Researcher: The target is a conjectural transcriptional regulatory protein from Pyrobaculum, possibly just one domain of it: MRDFATQRLAEQIINLLREYGELSSADIAKMLGVNRRSVAAVLARLRREGVVEYLGYCFGGNRCNTRWKLKMN

The starting binder is a nanobody, numbered sequentially along its chain: QVQLQESGGGLVQAGGSLRLSCAVSGSSLRVVAEDWYRQAPGKQRELVASLVLVAFTTYADSVKGRFTITRDNAKNTVYLQMNSLKPEDTAVYYCHAVLVSRSRPPIVDDYWGQGTQVTVSS

Predicted complex (target, then binder):
Amino acid sequence: MRDFATQRLAEQIINLLREYGELSSADIAKMLGVNRRSVAAVLARLRREGVVEYLGYCFGGNRCNTRWKLKMN
Amino acid sequence: QVQLQESGGGLVQAGGSLRLSCAVSGSSLRVVAEDWYRQAPGKQRELVASLVLVAFTTYADSVKGRFTITRDNAKNTVYLQMNSLKPEDTAVYYCHAVLVSRSRPPIVDDYWGQGTQVTVSS
Repeated sequence: MRDFATQRLAEQIINLLREYGELSSADIAKMLGVNRRSVAAVLARLRREGVVEYLGYCFGGNRCNTRWKLKMN
Repeated sequence: QVQLQESGGGLVQAGGSLRLSCAVSGSSLRVVAEDWYRQAPGKQRELVASLVLVAFTTYADSVKGRFTITRDNAKNTVYLQMNSLKPEDTAVYYCHAVLVSRSRPPIVDDYWGQGTQVTVSS
């Protein structure tokens, strides 16, 4: 699934992960002011494309979903 | 204790200009995003301008070409330059910031200012 808004969101997510390293999907959504569902969809796509790495579910007891970082090459 | 301090509101005639300021203080946290919202009487609060430091800047359609958001990194202050003001720009303007900790994993939280009144007379 692809649209113009999804492409821009992917670039924004990559920029955040480059700058801040590891981030949760919930925090990415807060930083960009977009809904969590959209962020989750783009992260899943970026993972399939080999751009980001899924680091598992958050720990530490705070409200957090999944953790992500850019994939090292 | 993070504090967002807005200033620069007031009364101005239509066609005039104002510059709003928002200083972020009281924190070792890193700023990720700074936004301006406004709420007019009888309306919902709306995003006016957003500056996401490592991504992009956006504006509401109603203010594009007239309003500009900028940041002074040395002063940790964001500005909203409002030109060609119209009576429909009358609202309380709120500063909003998203900050991130230096810890691993980072902790992300957001903060609001108390608002500053902008009134544009015809």

How does it sit?

Modeller: All structures and outcomes here come from computation, not experiment. The binder lies against a mostly helical patch. In CDR1, Arg30 forms a salt bridge with target Glu19, and Val32 rests on target Tyr20 and Met31. CDR2 covers target Gln12, Leu16 and Glu19. CDR3 lays valines around target Met31, while its Asp109 and Asp110 pair with target Lys30. Each trial is compared with the parent, the best design so far.

Researcher: What about histidine in place of binder Val108, which sits against target Asp27, Lys30 and Met31?

Modeller: It is predicted to impair binding. No reliable pose emerges, perhaps because a polar ring fits poorly where a compact hydrophobic group sat.

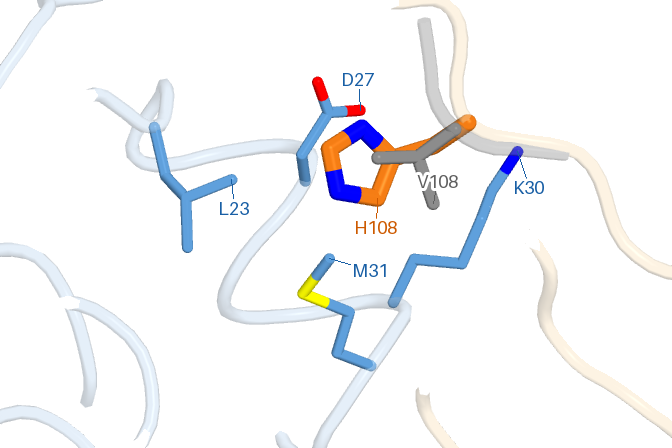
Histidine in place of Val108, overlaid on the parent's pose near target Asp27, Lys30 and Met31, with old side chains gray, new ones orange and target residues blue. Each close-up shows one of several predicted models, with close polar atoms joined by dashes; the description keeps to bonds found in a majority of the models.

Researcher: Take glycine in place of Arg30, valine in place of both Ala33 and Ala55, and arginine in place of Pro106. Besides Arg30's salt bridge, Ala33 grazes target Met31, Ala55 meets Gln12, and Pro106 brushes Tyr20, Glu22 and Leu23.

Modeller: The combination ranks lower, and its placement is uncertain. Losing the salt bridge could matter, but no mutation can be singled out.

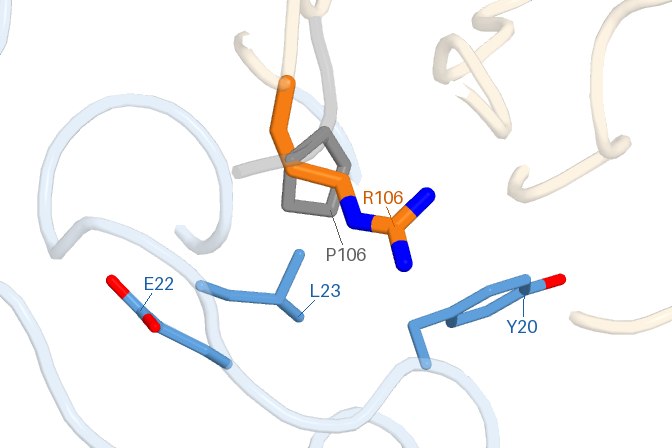
Arginine in place of Pro106, overlaid on the parent's pose near target Tyr20, Glu22 and Leu23.

Researcher: And tyrosine in place of Val108, against target Asp27, Lys30 and Met31?

Modeller: That is predicted to be deleterious. The model cannot settle on a pose; the large ring may crowd the helix.

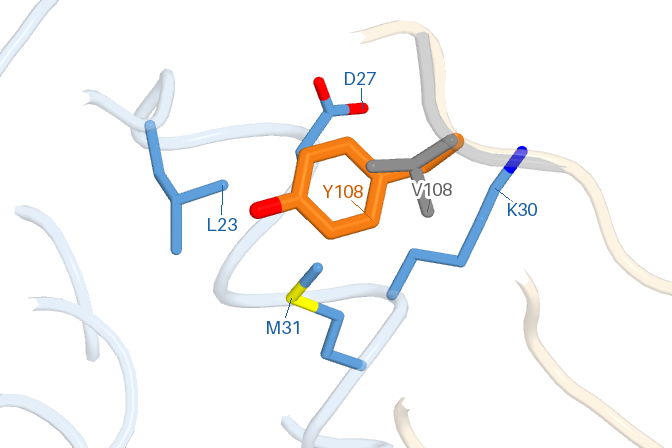
Tyrosine in place of Val108, overlaid on the parent's pose near target Asp27, Lys30 and Met31.

Researcher: Consider asparagine in place of Arg30, tyrosine in place of Ala55, lysine in place of Pro105 and methionine in place of Pro106. The first two originals contact target Glu19 and Gln12 respectively, and both prolines skim Glu22.

Modeller: This variant is less likely to bind, by the model, and has no dependable pose. Removing prolines may loosen CDR3, though the other mutations could equally be responsible.

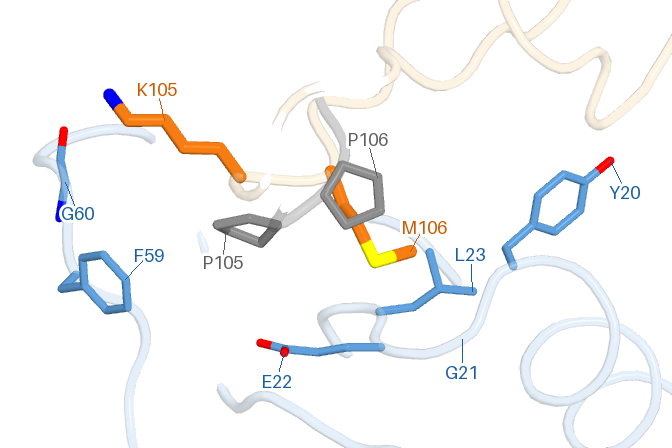
Lysine and methionine in place of Pro105 and Pro106, overlaid on the parent's pose near target Tyr20, Glu22 and Leu23.

Researcher: Leucine in place of Val108 keeps a hydrophobic group by target Asp27, Lys30 and Met31. How does it fare?

Modeller: It ranks lower, with no clear pose. Histidine, tyrosine and leucine are all larger than valine, which suggests that space here is tight.

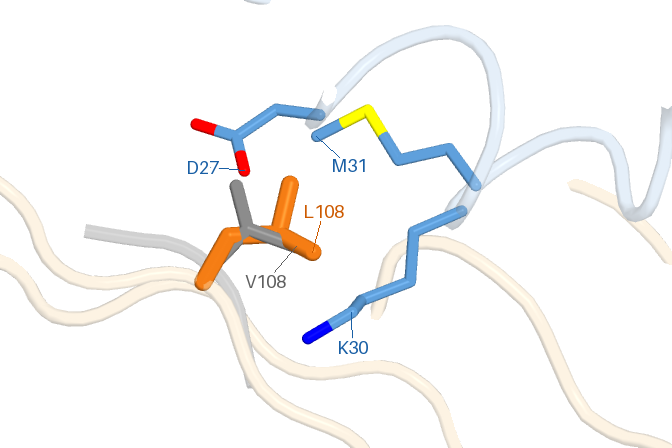
Leucine in place of Val108, overlaid on the parent's pose near target Asp27, Lys30 and Met31.

Researcher: What of lysine in place of Val54, which lies on target Leu16 and Glu19?

Modeller: It is predicted to be neutral, so the parent stays. The lysine finds no lasting contact, even with Glu19. Binder Leu53 now meets target Leu16, possibly making up the loss.

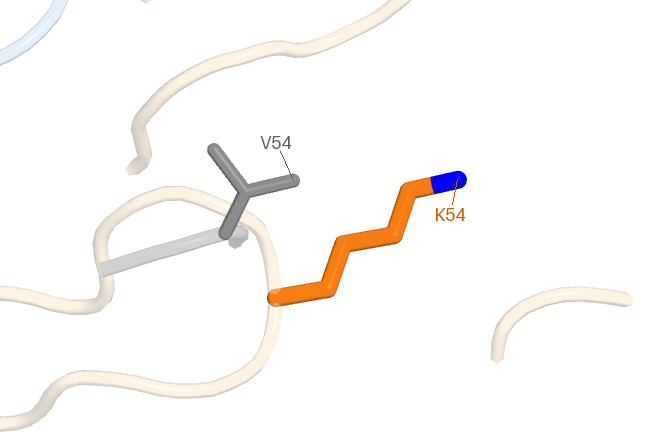
Lysine in place of Val54, with the parent overlaid on the new pose.

Researcher: And tyrosine in place of Pro105, which only grazes target Glu22?

Modeller: The model ranks it lower and cannot place it reliably. So slight a contact hardly explains that; the proline's rigid backbone may help shape the loop.

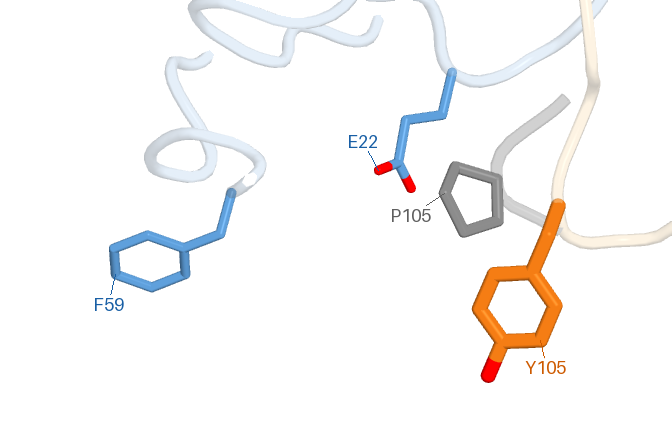
Tyrosine in place of Pro105, with target Glu22 and Phe59.

Researcher: Suppose we put glutamate in place of Arg30, which pairs with target Glu19 and leans on Tyr20.

Modeller: That is predicted to impair binding, leaving the pose unresolved. Glutamate cannot keep the salt bridge and probably repels Glu19.

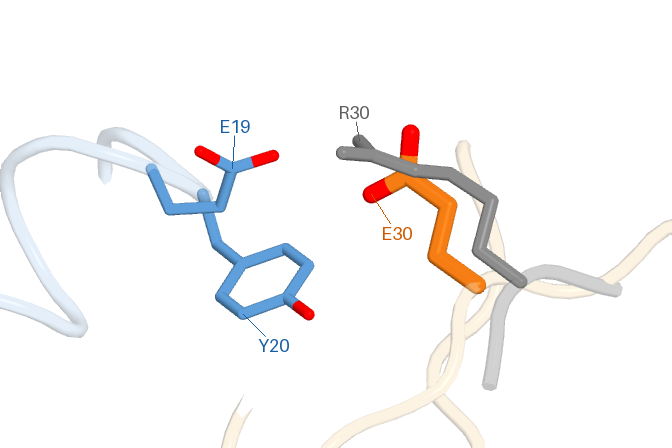
Glutamate in place of Arg30, overlaid on the parent's pose near target Glu19 and Tyr20.

Researcher: How about tyrosine in place of Asp109, a salt-bridge partner of target Lys30?

Modeller: It is predicted to be deleterious, with no trustworthy pose. Either the lost charge or the added bulk could be the cause.

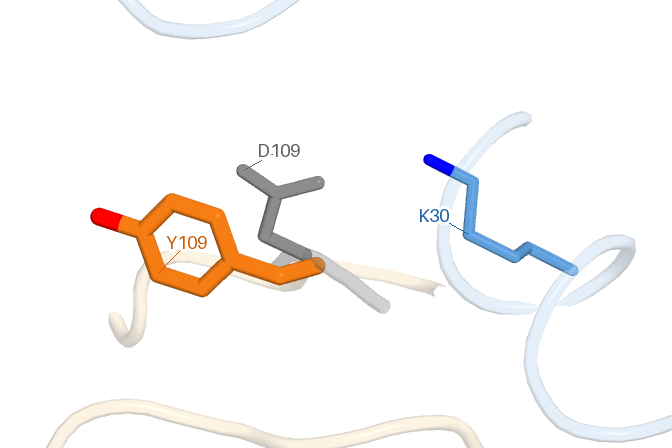
Tyrosine in place of Asp109, with target Lys30.

Researcher: And alanine in place of Val100, which presses on target Tyr20 and Met31?

Modeller: This is predicted to improve binding and becomes the parent. Alanine only brushes those residues, so its own contacts do not explain the gain. A smaller side chain may let the loops settle differently: binder Pro106 now rests on target Leu23, while Arg30 and Asp109 no longer show their salt bridges.

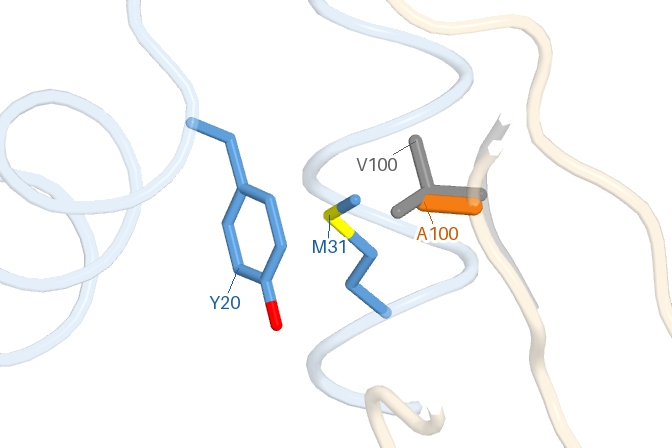
Alanine in place of Val100, with target Tyr20 and Met31.

Researcher: On that parent, take asparagine in place of Arg30, leucine in place of Phe56, alanine in place of Val98 and glycine in place of Asp109. Arg30 touches target Tyr20, Phe56 touches Gln12 and Leu32, Val98 touches Lys30 and Met31, and Asp109 grazes Arg63.

Modeller: The set ranks far lower and yields no convincing pose. Trimming side chains in every loop plausibly removes too much packing.

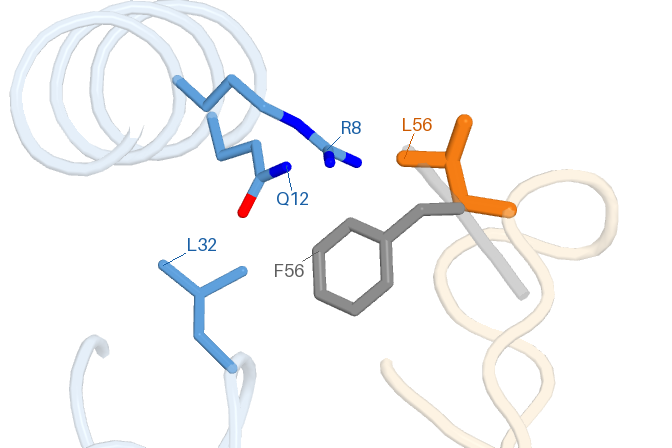
Leucine in place of Phe56, overlaid on the parent's pose near target Arg8, Gln12 and Leu32.

Researcher: What about glycine in place of Ala33, isoleucine in place of Val98, asparagine in place of Val108 and arginine in place of Asp109? The first three originals border target Met31, and Asp109 skims Arg63.

Modeller: By the model, this is much less likely to bind, and its position is undetermined. It may disturb the hydrophobic cover on Met31 or bring like charges together; the trial cannot separate these.

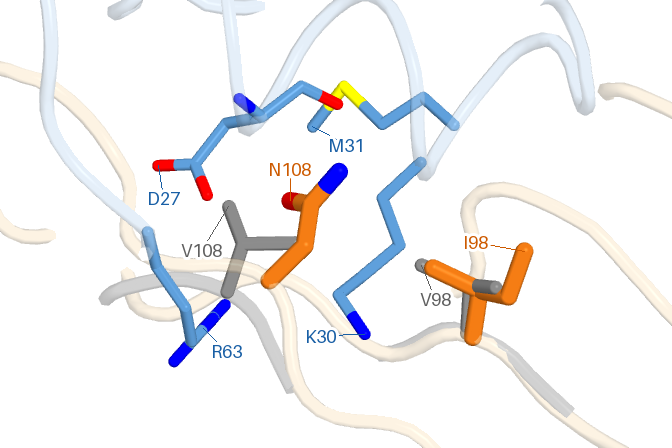
Isoleucine and asparagine in place of Val98 and Val108, overlaid on the parent's pose near target Asp27, Lys30 and Met31.

Researcher: Consider leucine in place of Val32, tryptophan in place of Val52, histidine in place of Pro106 and tyrosine in place of Val108. Val32 and Val108 lie on target Met31, Val52 brushes Met31 and Leu32, and Pro106 meets Leu23.

Modeller: Together they are predicted to impair binding greatly, with no settled pose. Every side chain grows, so crowding is plausible, and tyrosine at 108 already ranks lower alone in the starting design.

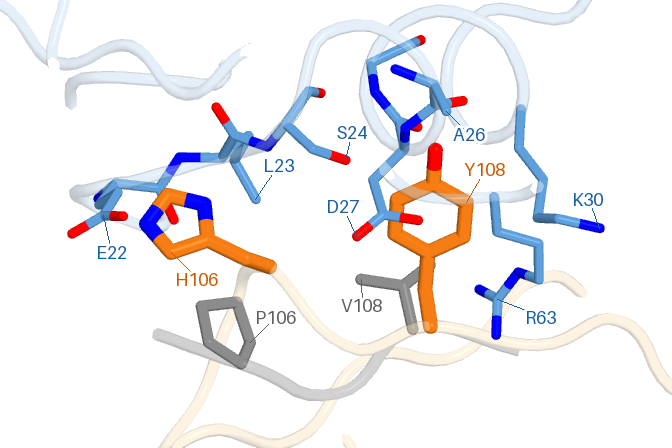
Histidine and tyrosine in place of Pro106 and Val108, overlaid on the parent's pose near target Leu23, Asp27 and Lys30.

Researcher: And threonine in place of Val54, serine in place of Ala100, glutamate in place of Pro105 and asparagine in place of Asp109? Val54 contacts target Asn15 and Glu19, Ala100 grazes Tyr20 and Met31, Pro105 meets Glu22, and Asp109 brushes Arg63.

Modeller: That is predicted to be strongly deleterious, and no firm pose appears. Glutamate beside target Glu22 and a hydroxyl by Met31 are both suspects, but neither is tested alone.

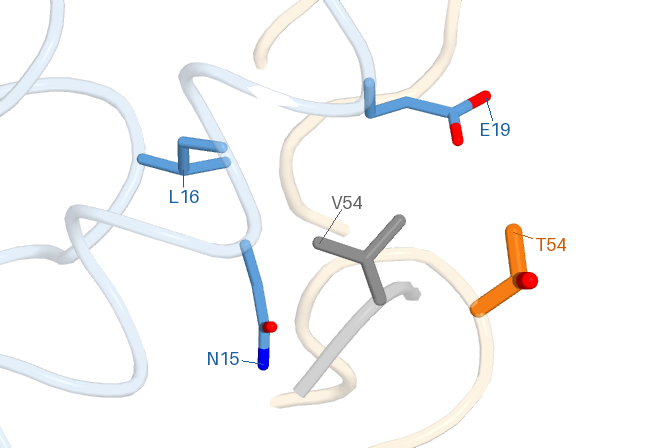
Threonine in place of Val54, overlaid on the parent's pose near target Asn15, Leu16 and Glu19.

Researcher: Take glycine in place of Leu29, aspartate in place of Glu34, tyrosine in place of Val54 and glutamine in place of Phe56. The first two originals have no persistent target contact; Val54 touches Asn15 and Glu19, and Phe56 touches Gln12 and Leu32.

Modeller: The combination ranks higher, and all four carry forward. Tyr54 lies against target Asn15 and Leu16, Gln56 grazes Arg8, and Gly29 and Asp34 still make no steady contact. Binder Arg104 replaces Arg30 on target Tyr20. The interface may simply sit better, but the credit cannot be divided.

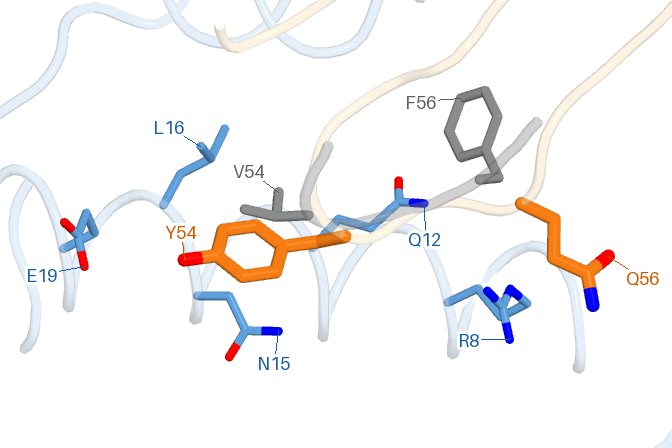
Tyrosine and glutamine in place of Val54 and Phe56, with the parent overlaid on the new pose near target Arg8, Asn15 and Leu16.

Researcher: What about valine in place of Arg104, now resting on target Tyr20?

Modeller: It ranks far lower. Valine holds no contact with the target, probably lacking the reach that lets arginine lie along an aromatic ring.

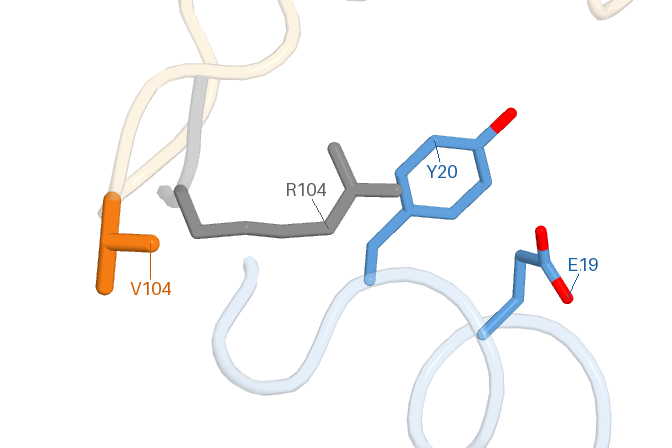
Valine in place of Arg104, with target Glu19 and Tyr20.

Researcher: And leucine in place of Ala33, which just reaches target Met31?

Modeller: It is predicted to be beneficial and is kept. Leucine packs against Met31, likely filling space that alanine leaves open. Binder Leu53 gains contact with target Leu16 and Leu32, and Gln56 hydrogen-bonds to Gln12. Meanwhile binder Val32 leaves Tyr20, and Tyr54 leaves Asn15 and Leu16.

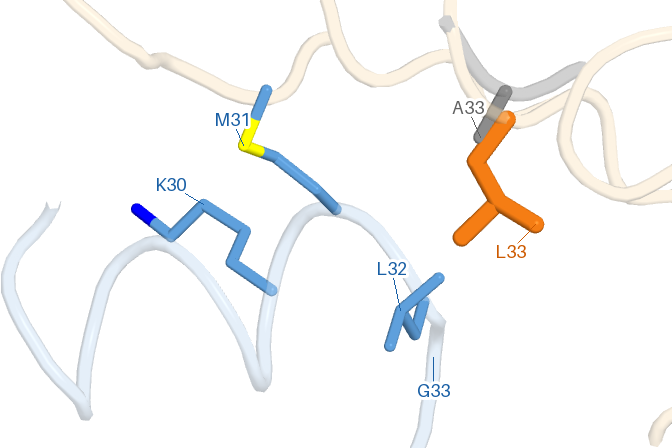
Leucine in place of Ala33, with target Lys30, Met31 and Leu32.

Researcher: Which design is best overall?

Modeller: The one carrying Gly29, Leu33, Asp34, Tyr54, Gln56 and Ala100. It ranks far higher than the start, with a moderately confident predicted interface: QVQLQESGGGLVQAGGSLRLSCAVSGSSGRVVLDDWYRQAPGKQRELVASLVLYAQTTYADSVKGRFTITRDNAKNTVYLQMNSLKPEDTAVYYCHAVLASRSRPPIVDDYWGQGTQVTVSS

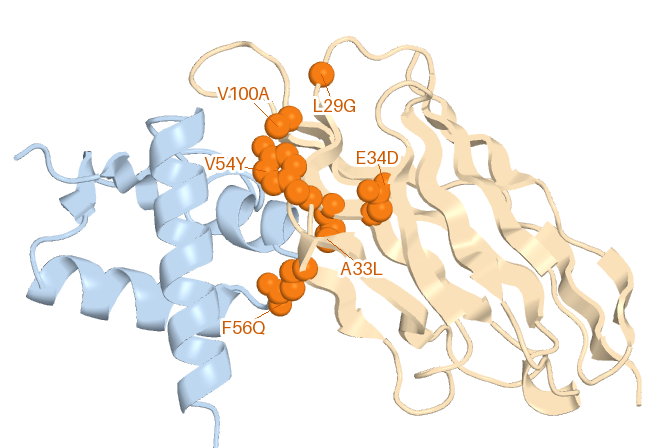
The final complex, with the target pale blue, the binder pale orange and side chains that differ from the start as orange spheres.

Researcher: So what does this target want from a binder?

Modeller: The predictions favor hydrophobic cover on target Met31, from binder Val32, Leu33, Val98 and Val108, with Val52 on target Leu32 and Leu53 on Leu16 and Leu32. Size matters by position: leucine is preferred to alanine at 33, alanine to valine at 100, and valine to the larger residues tried at 108. Target Tyr20 is met by binder Ala100, Pro106 and the long side chain of Arg104.

Around that core, the model places polar partners: binder Arg30 and Tyr54 for target Glu19, Gln56 for Gln12, and Asp110 for Lys30. The predictions argue against bulk at binder 108, a negative charge at 30, shortening Arg104 to valine, and tyrosine at 105 or 109.